Q: A binder must displace water from a surface of charged, polar and greasy groups, then repay that cost with its own contacts. How can a nanobody do this on the Klebsiella IprA winged helix-turn-helix domain-containing protein? Numbering runs sequentially along each chain, not by an antibody scheme.

Target: MNSQLRYSRHIYLRTQETSSIGLISINEAHKIIAEQQLWENVTRLLEYSSAKVYAHCFKVSKLSCYEIIVHQLIELNNEPEAIKNKITAANYILSRTFLSRSGVMRTLAKLKQLGAIQLHRGILVTMNQLPPSLKLSE

Starting nanobody: EVQLLESGGGEVQPGGSLRLSCAASGFTISDYDMHWYRQAPGKQREWVSTIRRSGTLLYAESVKGRFTISRDNAKNTLYLQMSSLRAEDTAVYYCARNGGYYYYRLVWGQGTLVTVKP

This is the structural model for those sequences.
């Protein structure tokens, strides 16, 4: 029940670096969880995962487009190097928000022009002081 | 208290070399991405090079192949080895450290002047 929800067909897992992964059937997983009394651990994992998704959605829904981009740049700046070196700032933001590509690209270009961020082949290198608001030019 | 102190600037002929140093105190240099920037008179401060915590090296296209960033973790010191210097490399060079998670602003040194005399 709890390890294979109908909703999970839209959820994918991707490792961020070389990893060892164990696989078991859902039926065997349920049996082990019940036999070893692990439902509390499963609940804690679900709570953690749900809290992470909720916090992201809450931030995105309360903020202006510029504020959303700033939050995503701060998150990207704190990602592990493997991620920071691999994904462009634009793609990071677009994959995690519902912002338009044109709006994101204009905002990043303006921030780079102002010296608030440094991009190298689209990769975020540094962040300086980000302005509290941004006036986009035509 | 976090401090960055640059040294090694001076006058040099075109084609010459200099090694800049940035002594860090109040933090461990290997825990942060470290950067060099420069600012020519009347111009905006521009990024030169970065060494990430892991040791990954990044260079601006204008200096790639001529400048080498490095660090000595035992001495808590960042370096910029500059070679094949040109007149356009004349600038005040600044050492910078990444901020923390919620305090993302760069931490800057005071700068050291490099002058390439024509």
């Amino acid at each position: 029940m709890n390890s294979q929800l109908r909703y999970s067909r839209h959820i994918y897992l991707r490792t961020q670096e070389t990893s060892s992964i164990g696989l078991i059937s859902i039926n065997e997983a349920h049996k082990i969880i019940a036999e070893q009394q692990l439902w509390e651990n499963v609940t804690r994992l679900l709570e953690y995962s749900s809290a992470k998704v909720y916090a992201h959605c809450f931030k995105v829904s309360k903020l202006s487009c510029y504020e959303i981009i700033v939050h995503q740049l701060i998150e990207l700046n704190n990602e592990p190097e493997a991620i920071k070196n691999k994904i462009t700032a634009a793609n990071y933001i677009l994959s995690r928000t519902f912002l338009s590509r044109s709006g994101v690209m204009r905002t990043l270009a303006k921030l780079k022009q102002l010296g608030a961020i440094q991009l190298h082949r689209g990769i975020l290198v540094t962040m300086n002081q980000l302005p509290p608001s941004l006036k986009l030019s035509e | 208290e976090v401090q960055l102190l640059e040294s090694g600037g001076g006058e040099v002929q075109p084609g010459g070399s200099l090694r800049l140093s940035c002594a860090a105190s109040g933090f461990t240099i290997s825990d942060y991405d470290m950067h060099w920037y420069r600012q020519a008179p009347g111009k905006q401060r521009e990024w030169v090079s970065t060494i990430r915590r892991s040791g990954t090296l990044l260079y601006a296209e204008s200096v790639k192949g001529r400048f080498t960033i490095s660090r000595d973790n035992a001495k808590n010191t960042l370096y910029l080895q500059m070679s094949s210097l040109r007149a356009e490399d004349t600038a005040v060079y600044y050492c910078a450290r990444n901020g923390g998670y919620y305090y993302y602003r760069l931490v800057w040194g005071q700068g050291t002047l490099v002058t390439v005399k024509p």

A: Comparing each design with the incumbent, the best so far, offers clues. Every structure and outcome here is computed, and none is measured.

Q: The start has no reliable placement, so its contacts are unknown. Do S54G in CDR2 and R105F in CDR3 impair binding?

A: No, predicted binding improves greatly, and this design becomes the incumbent. The Gly54 backbone hydrogen-bonds to target Glu81, and Phe105 rests against target Gln129. Glycine may ease a tight turn, or shedding arginine's charge may help, but neither substitution is isolated.

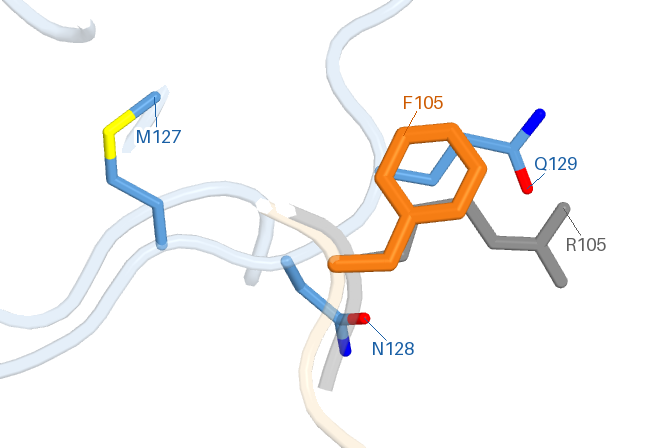
R105F, with the old side chain gray, the new one orange, and target Met127, Asn128 and Gln129 blue. Only one of the repeated predictions is pictured each time, with dashes for its possible hydrogen bonds; only those that persist from model to model count as bonds in the text.

Q: Binder Gly55 grazes target Glu81. Would G55S leave binding unaffected?

A: Yes, essentially, in the predictions, so the incumbent stays. Binder Tyr104 gains contact with target Gln129, but serine still only grazes Glu81, apparently adding little.

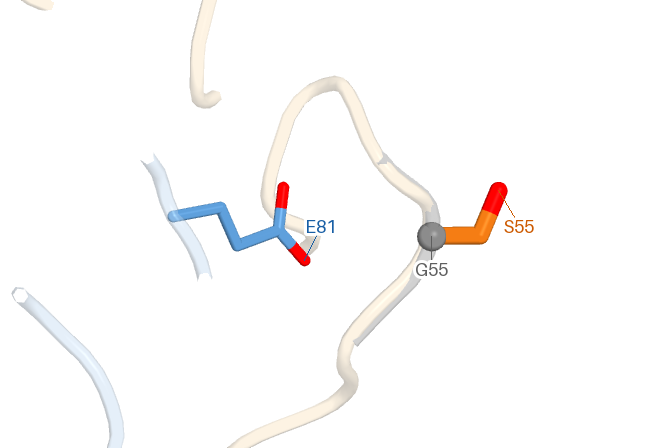
G55S beside target Glu81.

Q: In CDR2, Thr56 hydrogen-bonds to target Glu81 and Asn85 and leans on the latter, while Tyr59 brushes target His120. How do T56N and Y59F affect affinity?

A: Predicted affinity falls sharply, and no dependable complex emerges. Asparagine may misplace the hydrogen bonds to the target helix, though losing tyrosine's hydroxyl could also matter.

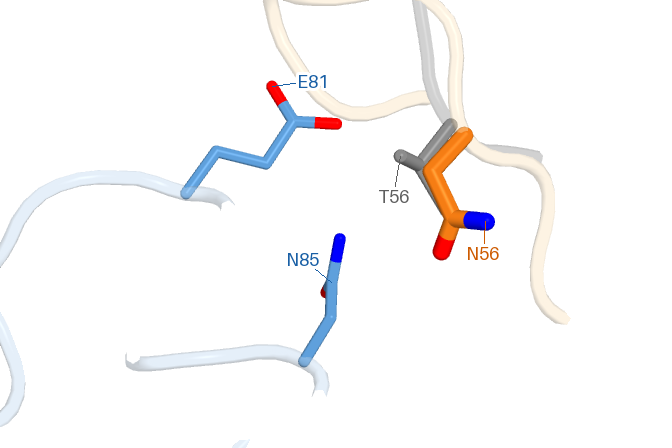
T56N with target Glu81 and Asn85.

Q: CDR2's Arg52 lies against target Glu81 and the like-charged Lys84, hydrogen-bonding to Asn85 and the Leu124 backbone. Is R52Y affinity-enhancing, affinity-reducing or neutral?

A: Strongly affinity-reducing, as modelled, with no settled placement. Tyrosine probably cannot match arginine's flexible reach and its ability to donate hydrogen bonds in several directions.

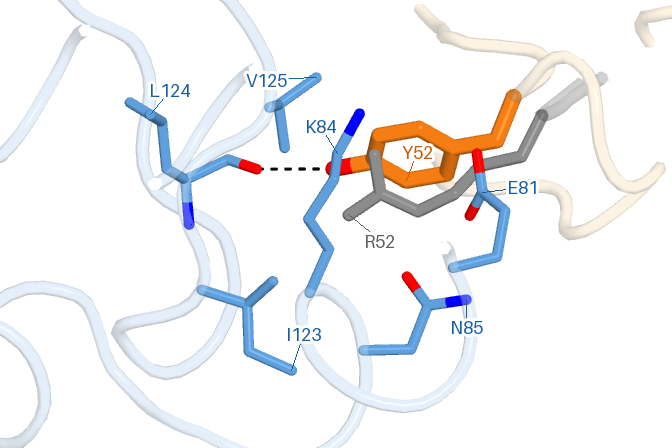
R52Y among target Glu81, Lys84, Asn85 and Leu124.

Q: Briefly, what is expected when R52Y alters that same network alongside L58Y, whose CDR2 leucine sits against target Val125?

A: Binding is expected to diminish greatly, and the placement is again uncertain. A larger aromatic at 58 does not make up for the missing arginine.

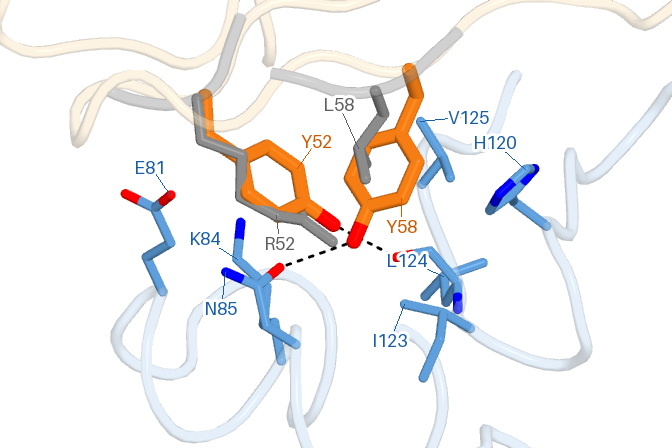
R52Y and L58Y with target Glu81, Asn85, His120 and Val125.

Q: CDR2's Arg53 skims target Glu81, and CDR3's Asn98 lightly meets target Asn77, Lys84, Val125 and Thr126. Do R53H and N98D impair binding?

A: Yes, predicted binding is badly impaired, leaving no trustworthy arrangement. Both substitutions make the binder more negative, which may be unwelcome near target Glu81.

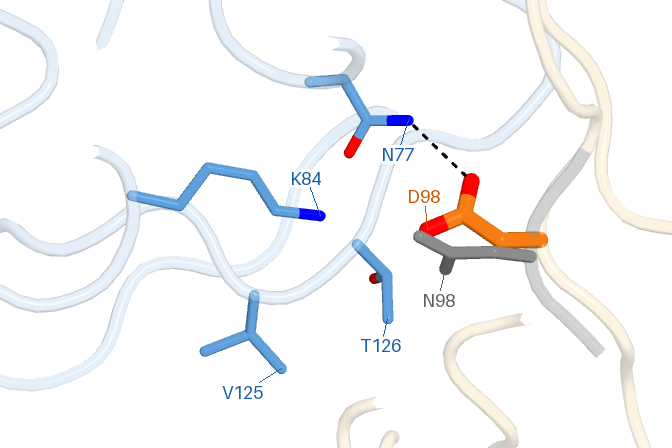
N98D with target Asn77, Lys84, Val125 and Thr126.

Q: Binder Gly54 bonds through its backbone to target Glu81. CDR3's Tyr104 nestles against target Ile74, Met127 and Leu130, hydrogen-bonding to the Leu130 backbone. Would G54Y with Y104W leave binding unaffected?

A: No, predicted binding drops. Tyr54 keeps the backbone bond and presses on target Glu81. Trp104 spreads onto target Asn128 and Gln129 but loses the bond to Leu130. That loss, or strain at 54, may outweigh the broader contact.

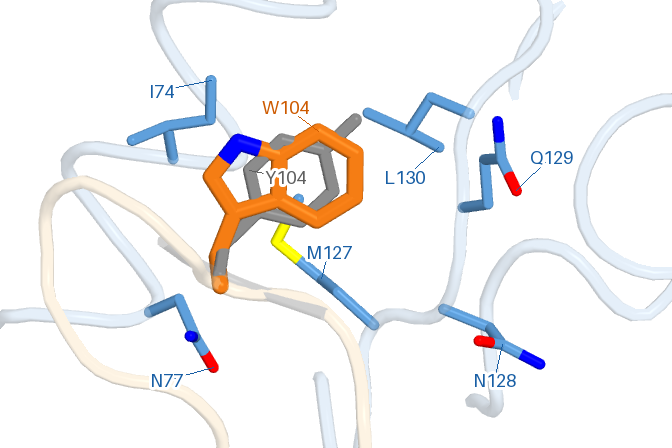
Y104W with target Ile74, Met127, Asn128, Gln129 and Leu130.

Q: CDR1's Asp31 has no lasting target contact, whereas binder Arg52 links target Asn85 and Leu124. Evaluate D31N with R52T.

A: Computed affinity decreases steeply, and the nanobody finds no clear position. Threonine is probably too short to span helix and strand, although D31N may contribute.

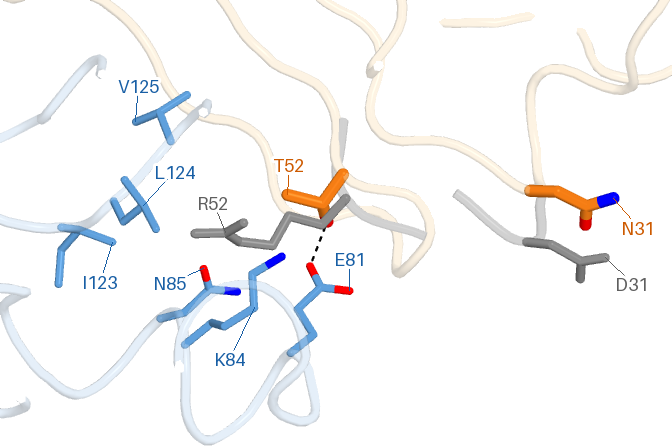
R52T and D31N, with target Glu81, Lys84, Asn85 and Leu124.

Q: Classify R52D with F105E, which replace that bridging arginine and the phenylalanine against target Gln129.

A: Strongly affinity-reducing in the predictions, with no credible complex. Aspartate lacks arginine's donors and may repel target Glu81, while glutamate at 105 could be costly to strip of water.

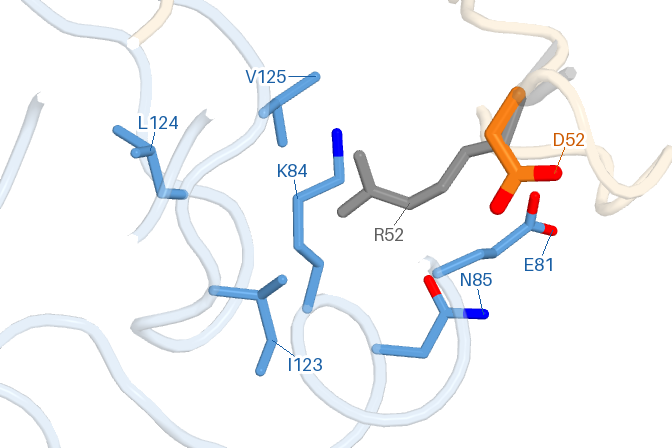
R52D laid onto the earlier design's pose, with target Glu81, Lys84, Asn85 and Leu124.

Q: CDR1's His35 rests on target Thr126, and CDR3's Tyr101 just reaches target Asn78. What is the expected effect of H35Y with Y101F?

A: Much weaker binding is expected, and no reliable contacts can be assigned. The larger tyrosine may crowd the target strand at Thr126, but this pair alone cannot establish that.

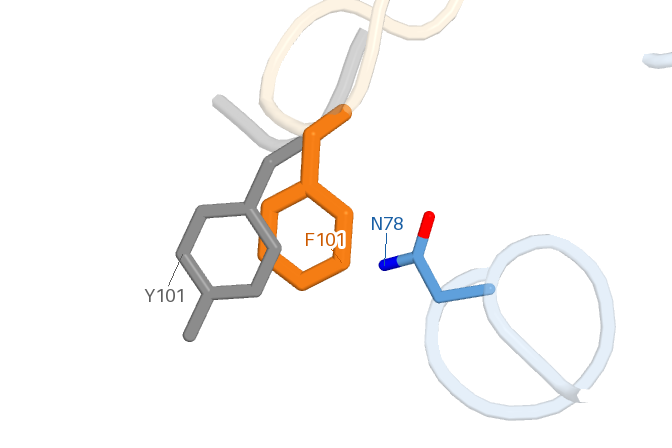
Y101F beside target Asn78.

Q: Does Y101F impair binding when paired instead with T56S, at the threonine that bonds to target Glu81 and Asn85?

A: Yes, predicted binding is impaired, though the complex stays well defined. Ser56 keeps the hydrogen bonds but loses the snug fit against target Asn85, suggesting that threonine's methyl matters. Phe101 settles against target Asn78 without upsetting the placement, which points to H35Y as the previous design's larger problem.

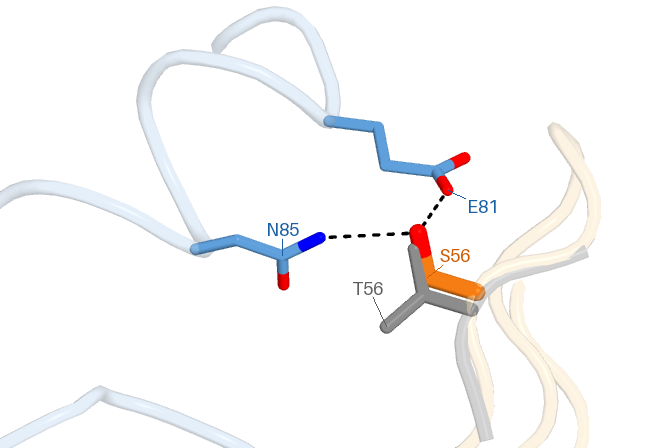
T56S with target Glu81 and Asn85.

Q: Binder Leu58 contacts target Val125, and binder Phe105 contacts target Gln129. Is it true that L58M with F105A leaves binding unaffected?

A: No, predicted binding rises, and both substitutions join the incumbent. Met58 stays on target Val125, while Ala105 fits against target Asn128 and Gln129. Binder Tyr104 now hydrogen-bonds to Gln129, and framework Gln44 to the backbone of target Gln113. A smaller residue may let CDR3 sit closer, though methionine's flexibility could also help.

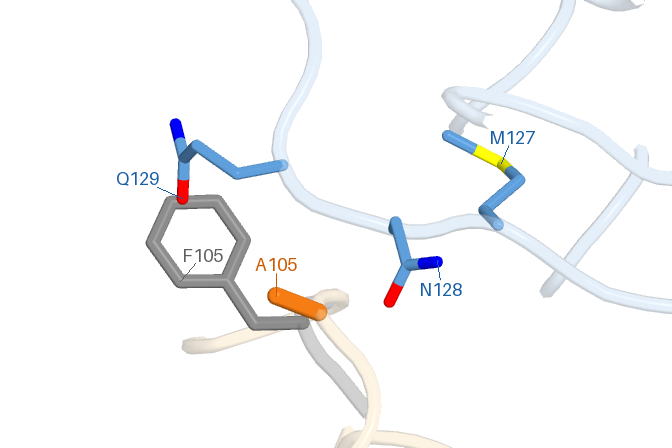
F105A with target Met127, Asn128 and Gln129.

Q: CDR3's Tyr103 makes no persistent contact with the target. Evaluate Y103P.

A: Predicted affinity increases, making this the incumbent. Pro103 lies against target Gln129 and forms backbone hydrogen bonds with Gln129 and Leu130. Binder Tyr102 now bonds to the target backbone at Leu130 and Pro131. Proline probably stiffens the loop in a suitable shape, outweighing losses that include binder Gln44's bond and a salt bridge from binder Asp33 to target Lys84.

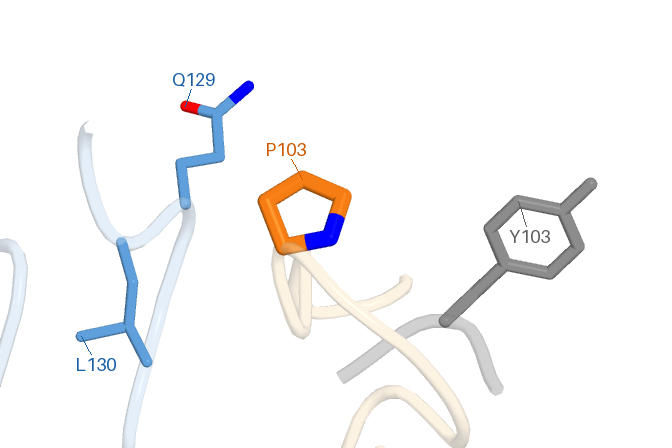
Y103P, with the old binder laid onto the new pose, beside target Gln129 and Leu130.

Q: Binder Arg52 and Thr56 still engage target Glu81 and Asn85. How would you classify R52W with T56H?

A: As strongly affinity-reducing, by prediction. Trp52 covers target Glu81, Lys84, Asn85 and Ile123 but makes none of arginine's hydrogen bonds. His56 has only a backbone bond to Glu81, and binder Tyr102 loses its bonds too. Bulk seems a poor replacement for this polar network, even with the Asp33 salt bridge restored.

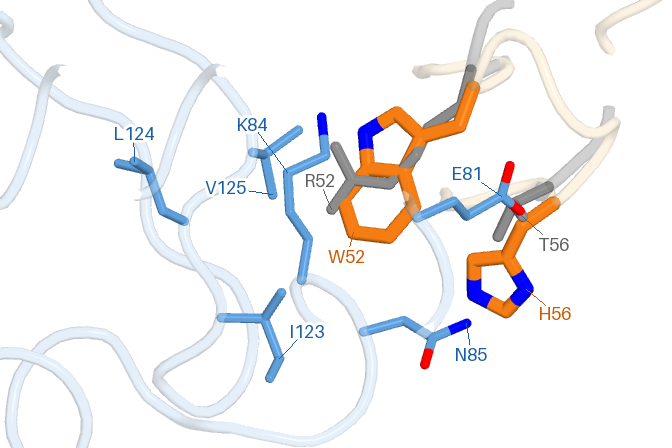
R52W and T56H with target Glu81, Lys84, Asn85 and Ile123.

Q: Binder Tyr102 bonds to the target backbone at Leu130 and Pro131, and binder Ala105 now only brushes target Asn128 and Gln129. In short, what should Y102G with A105R do?

A: They are expected to diminish binding, so the incumbent stays. Arg105 lies against target Gln129, but Gly102 makes no lasting contact, and binder Pro103 loses its hold on Gln129. Glycine may remove an anchor and loosen the loop, though arginine's share cannot be separated.

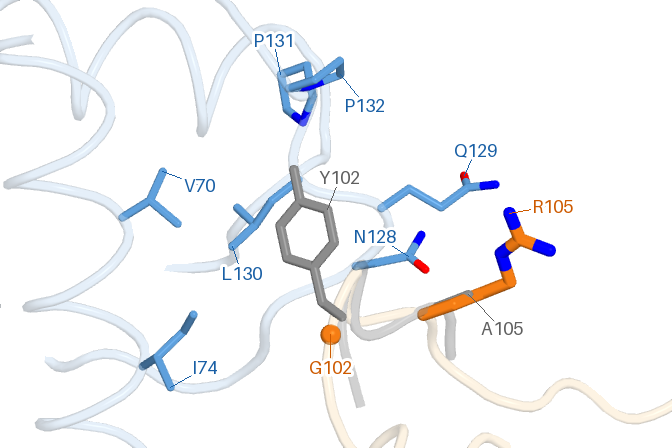
Y102G and A105R with target Asn128, Gln129, Leu130 and Pro131.

Q: Which design ranks highest overall?

A: The one carrying S54G, L58M, Y103P and R105A, the last by way of phenylalanine. It has a confidently modelled interface and is predicted to bind far better than the start.

Its sequence: EVQLLESGGGEVQPGGSLRLSCAASGFTISDYDMHWYRQAPGKQREWVSTIRRGGTLMYAESVKGRFTISRDNAKNTLYLQMSSLRAEDTAVYYCARNGGYYPYALVWGQGTLVTVKP

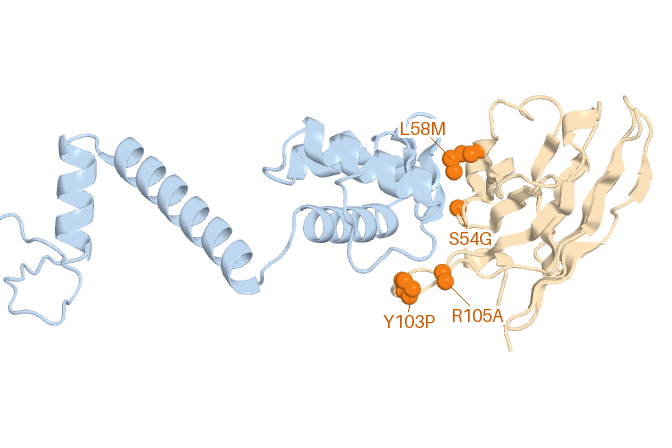
The whole final complex, with the target pale blue, the binder pale orange, and side chains that differ from the start as orange spheres.

Q: What does this target want from a binder?

A: The predictions favor a precise polar fit between CDR2 and the target helix: Arg52 reaching from target Asn85 to the Leu124 backbone, Thr56 bonding to target Glu81 and Asn85, and probably glycine at 54. Along the target strand, flexible, nonpolar Met58 and framework Trp47 cover target Val125, while binder His35 meets target Thr126.

In CDR3, they favor proline at 103, flanked by Tyr102 bonding to the target backbone and Tyr104 against target Ile74 and Met127, with a small, uncharged residue at 105.

They argue against replacing Arg52 and, more tentatively, against extra bulk at 35, 54 or 104, other residues at 56, glycine at 102, and added negative charge. Only G55S, R52Y and Y103P appear alone, so the other preferences rest on paired substitutions and modelled contacts.